# Fitting a Nanobody to a Helix and a Strand

## The starting design and how it sits

The target is a BON domain-containing protein from an unclassified *Algibacter*, and the sequence used here may be only one domain of it. The binder is a nanobody, a single antibody domain of 118 residues. Both chains are numbered sequentially from their first residue, so the nanobody numbers do not follow an antibody scheme.

Target sequence: MKTDCQIKQDILDELVFQPNIEENQIGVVVEDGVVMLTGVVDDFSIKVAAKKAVRKVKGVRAVAEDIEIKYGTDYQKTDLEIAKAIVYAFKENTAIPETKIEIEVSDGWVNLSGEVTFPYEKEAAKKATEIILGVKGINNAIVIKPTVNPETIKGKSNLLELEEK

Starting nanobody sequence: QVQLQESGGGLVQPGGSLRLSCIASGRTSSLDVMGWFRQVPGKERTFVSGIFLEYPVKYYVNSVKGRFTISRDRAKNTVYLQMNSLKPEDTAVYYCAALDFAIDRYYWGQGTQVTVSS

Modelled complex:
């Protein structure tokens, strides 16, 4: 069984391996296998990479994070610029059904919603958004609703047969 | 050659609601975004909210998030701003705007006054 000290050291080692993370940006506290990440970073992708690194370490029971994103004043993006970049990224990725995904942007926070058919579509939309410069956070509220084939569901009760709208 | 006409402004008490409308006419097929800006006398016009016309994409200044909702009626070529939980600092002239990305050109309406006071 790993001690909290060993878990912390393994996390720190994994973070050093990440090419876009400076060692001193991320604070790590471990208590009873629960990891708290803290710090201030200048890009959302660094926050994502830090969480991914923690998940590679065995012995971690849960992860809480309180990482703040502060872009430098010279590199701030308007929400229009962020929204345009997301639209372009979605159009360039055929795995993303861009007309089915609703996007809302405010002060660098992005809300994704709508309905898609497959889990990979939801994940592709999230990944395309996470790399957009200026993004401070993402709420991925996309719902996965598999397509219902009416011919396949003959024989259901009247109210349950064609619930798809 | 795009014309924008706002309506729906007025006087309302703090906590109240108003719905602004903007009708676009003329050569509207090239427009990519419509939205709202506001201006307090003596200050620069500032962004409030925008909506993409061909994609389900909306964006808001942080101070109105959760209180204001932008929406579109494609059939009427109209964009709405539903303003709830209005505060005195929301008092301004509200301008409808449209943006054509290809030529980087903004079009503006005449403005409608919104006043929030007790």
């Amino acid at each position: 069984m790993k001690t909290d000290c060993q878990i912390k050291q393994d996390i720190l080692d994994e973070l050093v391996f990440q090419p876009n993370i400076e060692e001193n940006q991320i604070g790590v506290v471990v208590e009873d296998g629960v990891v708290m990440l803290t710090g201030v970073v200048d890009d959302f992708s660094i926050k994502v990479a830090a969480k991914k690194a923690v998940r590679k370490v065995k012995g971690v029971r849960a992860v809480a994070e309180d990482i703040e994103i502060k872009y430098g004043t010279d590199y701030q993006k308007t929400d229009l610029e962020i929204a345009k970049a997301i639209v372009y990224a979605f159009k360039e990725n055929t795995a993303i059904p861009e007309t089915k995904i609703e996007i809302e942007v405010s002060d660098g926070w992005v809300n994704l919603s709508g309905e898609v058919t497959f889990p990979y579509e939801k994940e592709a939309a999230k990944k395309a958004t996470e790399i957009i410069l200026g993004v401070k956070g993402i709420n991925n509220a996309i719902v996965i609703k598999p397509t219902v084939n009416p011919e396949t569901i003959k024989g259901k009760s009247n109210l349950l047969e064609l619930e798809e709208k | 050659q795009v014309q924008l006409q706002e309506s729906g402004g007025g006087l309302v008490q703090p906590g109240g609601s108003l719905r602004l409308s903007c009708i676009a006419s003329g050569r509207t097929s090239s427009l990519d975004v419509m939205g709202w800006f506001r201006q307090v006398p003596g200050k620069e016009r500032t962004f409030v909210s925008g909506i993409f016309l061909e994609y389900p994409v909306k964006y808001y200044v942080n101070s109105v998030k959760g209180r204001f909702t932008i929406s579109r009626d494609r059939a009427k070529n109209t964009v709405y701003l539903q303003m709830n939980s209005l505060k005195p600092e929301d008092t301004a002239v509200y301008y409808c705007a449209a943006l054509d990305f290809a030529i980087d050109r903004y079009y503006w309406g005449q403005g409608t006054q919104v006043t929030v006071s007790s």

The nanobody meets two neighbouring surfaces of the target. One is helical and includes L80, A83, K84, V87 and K91, a mostly greasy strip with lysines along it. The other is a strand running from I101 to S106, where hydrophobic residues alternate with the glutamates E102 and E104.

CDR2, the second binding loop, does most of the work. Its F52 lies against L80, A83, K84 and V87 of the target. Y55 touches V87, V57 sits between V87 and I103, and Y59 reaches D79, L80 and V105. The backbones of P56 and K58 hydrogen-bond to the backbone of the target strand, and framework residue Y60 continues that pattern at V105 and S106. From CDR3, F101 covers L80 and K84.

Nothing here has been tested at the bench: the structures are computed, and so is every effect on binding. Each candidate below carries one or two mutations and is compared with the baseline, the best design so far.

## The centre of CDR2

The first candidate combines Y55M and V57E. It ranks worse than the baseline, which stays as it was. In the baseline, Y55 rests on the target's V87, while V57 touches both V87 and I103. With the mutations, the model no longer places either side chain reliably. A likely reason is that glutamate brings a negative charge to a spot where valine had greasy neighbours, though the pair cannot show how much Y55M contributes.

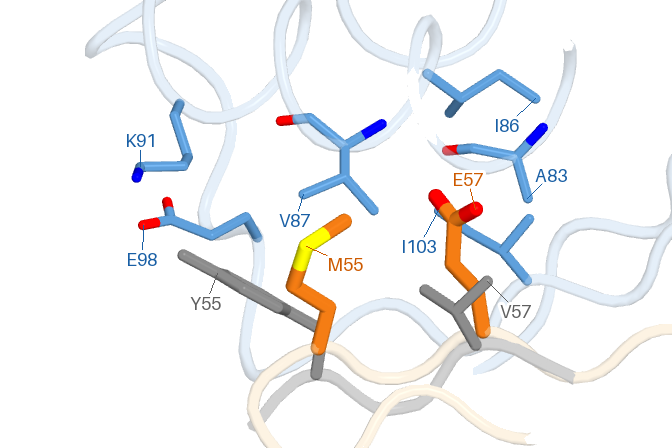
Y55M and V57E, modelled onto the earlier pose, near target residues V87, K91 and I103, with the old side chains in gray, the new ones in orange and the target's residues in blue. The close-ups each come from a single predicted structure, whose polar contacts are dashed; the description keeps to bonds found in a majority of the models.

The next candidate pairs Y59S in CDR2 with Y106E in CDR3. Together they are predicted to be severely damaging, and the baseline is kept. Y59 had been in contact with D79, L80 and V105 of the target, whereas Y106 only grazed L80. Neither replacement has a dependable position in the model. Serine is small and polar, so it probably cannot replace the broad contact made by tyrosine, but the two mutations were not separated.

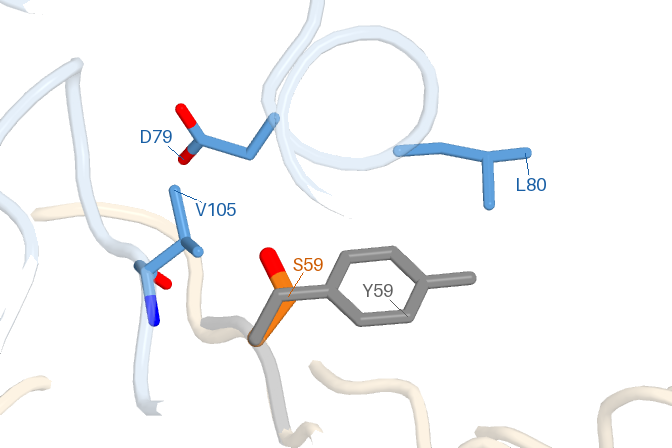
Y59S, modelled onto the earlier pose, beside target residues D79, L80 and V105.

Y55M now returns, this time alongside Y59L. This candidate is predicted to improve binding and becomes the new baseline. M55 touches V87, K91 and E98 of the target, where tyrosine had reached only V87. L59 keeps all three of the contacts that Y59 made, with D79, L80 and V105. V57 loses its contact with V87 along the way. The gain plausibly comes from two greasy side chains suiting a largely greasy surface, and the credit belongs to the pair.

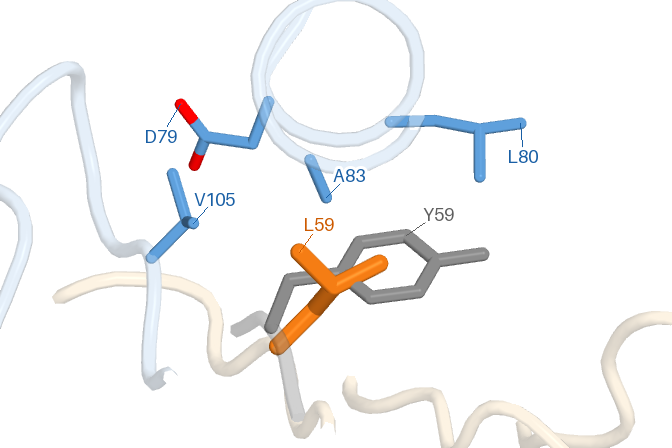
Y59L beside target residues D79, L80, A83 and V105.

## The strand-facing edge of CDR2

K58R in CDR2 is joined by D100S in CDR3. The candidate ranks better and replaces the baseline. The listed contacts do not explain why. Position 58 keeps its backbone hydrogen bonds to the target's I103 and V105, and position 100 has no steady contact with the target before or after. Arginine retains the positive charge of lysine, while serine removes a negative charge from CDR3. Which of the two matters cannot be told from this candidate.

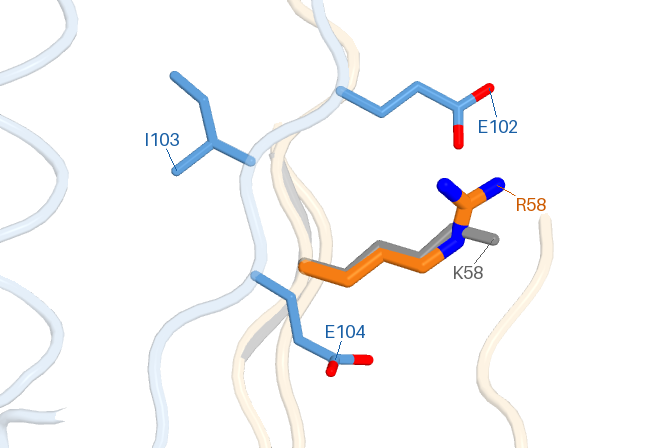
K58R beside target residues E102, I103 and E104.

Next come P56N and S100D, the second of which restores the aspartate of the starting design. The prediction is essentially unchanged, and the baseline is not replaced. N56 retains proline's contact with the target's E102 and its backbone hydrogen bond with I103. Its side chain also gains a hydrogen bond to the backbone of T99, and nearby M55 now touches F90. D100, like S100, has no steady partner. The extra polar contact does not translate into a predicted gain, at least in this combination.

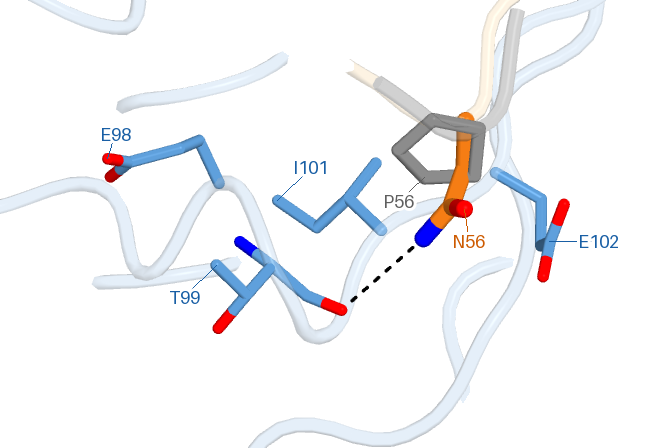
P56N beside target residues E98, T99, I101 and E102.

## The aromatic contact from CDR3

F101V is a single mutation, so its effect can be read directly. It is predicted to impair binding, and the baseline remains. In the baseline, F101 lies against the target's K84, and V101 still does. Elsewhere, R58 gains a salt bridge with E102, yet the candidate falls behind. Valine is smaller than phenylalanine and has no aromatic ring, so it probably covers the lysine less well.

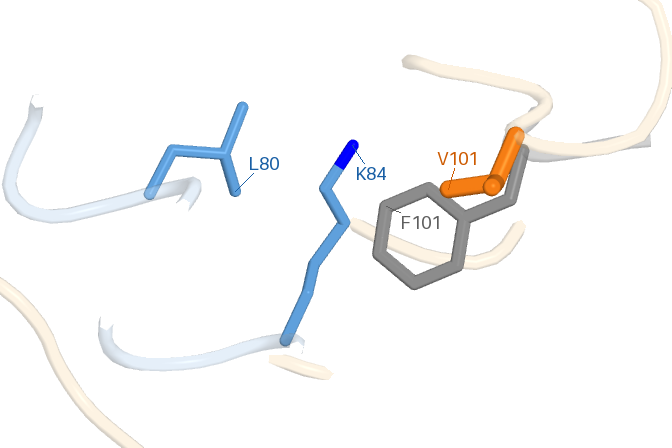
F101V beside target residues L80 and K84.

Another replacement at the same position, F101L, arrives with R58K, which brings back the original lysine. The pair ranks worse and is not carried forward. L101 still touches K84 on the target, and K58 keeps its backbone hydrogen bonds while forming a salt bridge with E102. Around them, M55 exchanges K91 for F90, V57 gains A83 and V87, and V56's predecessor, P56, loses E102. Since several contacts are gained, the loss of the aromatic ring at 101 is a reasonable suspect, but R58K may share the blame.

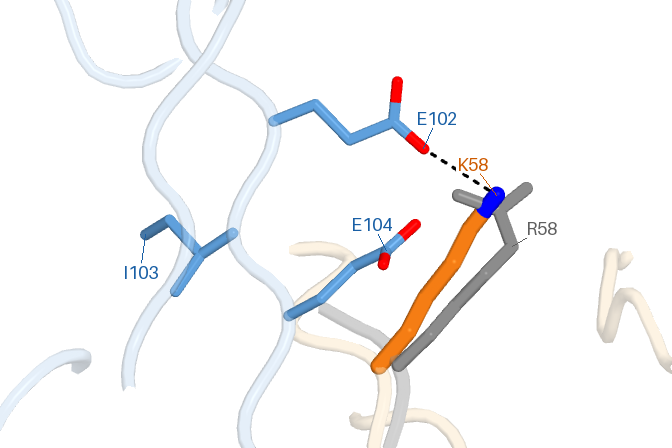
R58K beside target residues E102, I103 and E104.

## The turn at positions 55 and 56

Two arginines enter CDR2 side by side through M55R and P56R. The candidate is predicted to be tolerated, level with the baseline, which stays in place. R55 keeps V87 and forms a salt bridge with the target's E98, but the contact with K91 disappears. R56 forms a salt bridge with E102 and a side-chain hydrogen bond to the backbone of T99, while its own backbone remains bonded to I103. The new charge pairs may simply be offset by the loss of methionine's greasy contact.

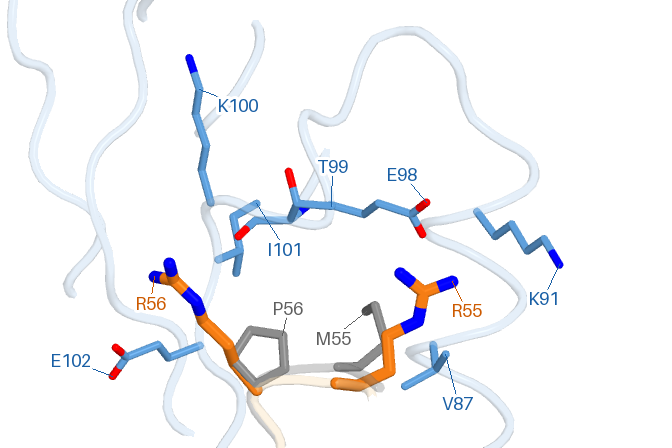
M55R and P56R beside target residues V87, K91, E98, T99 and E102.

P56V changes position 56 alone. It is predicted to be advantageous, and this candidate becomes the new baseline. V56 itself makes the same contacts as P56: it touches the target's E102 and keeps the backbone hydrogen bond with I103. The differences appear beside it, where E54 forms a salt bridge with K91 and R58 forms one with E102. These pairings of opposite charge probably contribute to the improvement.

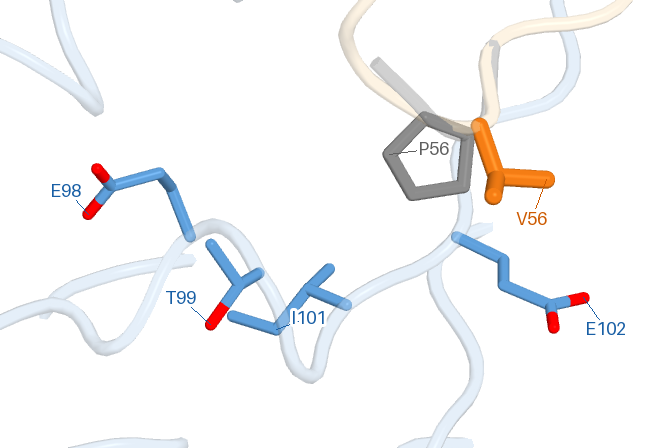
P56V beside target residues E98, T99, I101 and E102.

With valine in place at 56, M55F tests an aromatic side chain next door. It ranks worse, so M55 stays. Methionine touches V87 and E98 of the target; phenylalanine keeps V87, gives up E98 and touches K91 instead. The salt bridge between E54 and K91 is lost at the same time, and losing that attraction is a likely reason for the decline.

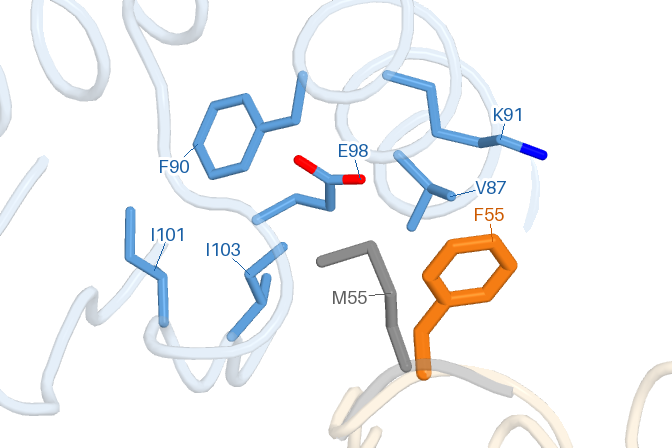
M55F beside target residues V87, F90, K91 and E98.

## The ends of CDR2 and the rim of CDR3

E54H and L59Y are made together, the latter restoring the original tyrosine. The combination is predicted to impair binding, and the baseline holds. H54 has no steady contact, so the salt bridge from E54 to the target's K91 is gone. Y59 touches the same D79, L80 and V105 as L59. The lost charge pair is the clearer explanation, although an effect from tyrosine cannot be excluded.

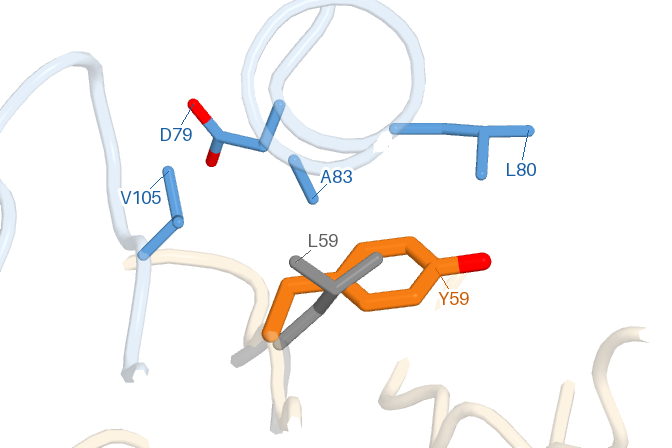
L59Y beside target residues D79, L80, A83 and V105.

Y106L changes a CDR3 residue at the edge of the interface. It makes no real difference to the ranking, and the baseline is unchanged. Y106 comes only marginally close to the target's L80, and L106 has no steady contact at all. With so little contact to lose, a neutral result is unsurprising.

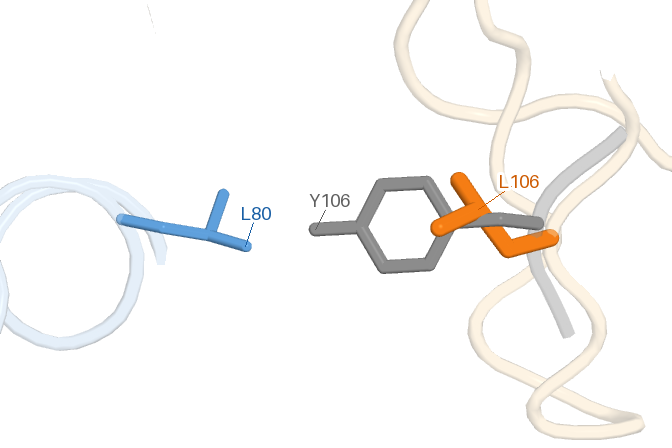
Y106L beside target residue L80.

M55R is then tried again, now with Y106N. This candidate ranks worse and is set aside. R55 touches E98 on the target and forms a salt bridge with it, but it also sits close to K91, which carries the same positive charge. The salt bridge from E54 to K91 disappears, and N106 has no steady contact. Repulsion between R55 and K91 probably outweighs the attraction to E98, though Y106N is not ruled out as a contributor.

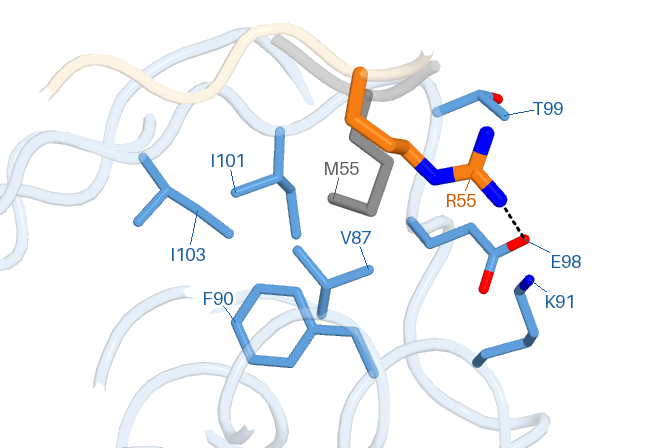
M55R beside target residues V87, K91, E98 and I103.

E54D and V57A each shorten a CDR2 side chain while keeping its general character. Together they are predicted to be damaging, and neither is adopted. The contacts offer no clear explanation: D54 still forms a salt bridge with the target's K91, A57 still touches I103, and M55 and L59 even gain neighbours. Alanine's smaller greasy surface may be part of the cause, but the pair leaves this open.

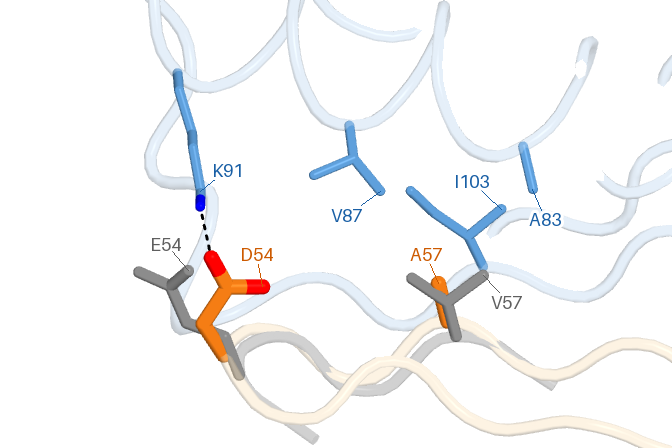
E54D and V57A beside target residues A83, V87, K91 and I103.

Y106K places a positive charge at the rim of CDR3. It is predicted to be neutral, leaving the baseline as it was. Tyrosine's marginal approach to the target's L80 is lost, and K106 finds no steady partner. The position appears to lie too far out to matter much for this substitution.

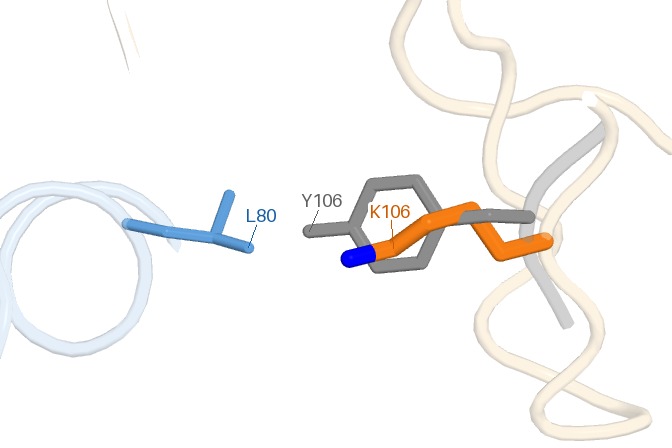
Y106K beside target residue L80.

## The finished interface

The final design is the baseline set by P56V. It differs from the starting nanobody by Y55M, P56V, K58R, Y59L and D100S, and it ranks far better in the predictions.

Final nanobody sequence: QVQLQESGGGLVQPGGSLRLSCIASGRTSSLDVMGWFRQVPGKERTFVSGIFLEMVVRLYVNSVKGRFTISRDRAKNTVYLQMNSLKPEDTAVYYCAALSFAIDRYYWGQGTQVTVSS

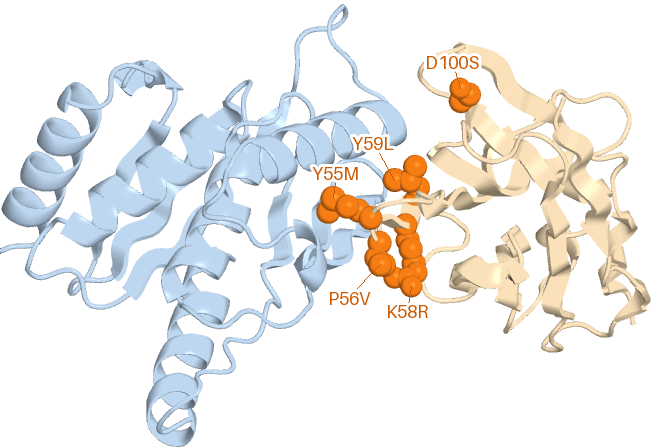
The whole final complex, with the target in pale blue, the nanobody in pale orange and the side chains that differ from the start as orange spheres.

## What this target wants from a binder

The predictions favor a CDR2 that is greasy where it faces the helix and charged where it can pair with the target's lysine and glutamates. F52 and L59 cover the greasy strip around L80, and V57 sits against I103. At 59, leucine arrived in a successful pair, while serine appeared in the worst-ranked one. At 57, both glutamate and alanine belonged to candidates that fell behind, so valine is the safer choice.

Position 55 favors a flexible, uncharged methionine. Phenylalanine alone ranks worse, and arginine, always tested with a partner, never helps. Position 56 favors valine over proline, while asparagine and arginine, each tested in a pair, bring no gain.

Charge needs careful placement. A glutamate at 54 can pair with K91, and an arginine at 58 can pair with E102. Positive charge close to K91 is best avoided, as is negative charge between V87 and I103. The backbone hydrogen bonds from positions 56, 58 and 60 to the target strand persist in the final design and are worth preserving.

In CDR3, position 101 favors phenylalanine: valine alone ranks worse, and leucine does so in a pair. Position 106 is more forgiving, since leucine and lysine are each neutral there, so it offers room for change but little sign of gain.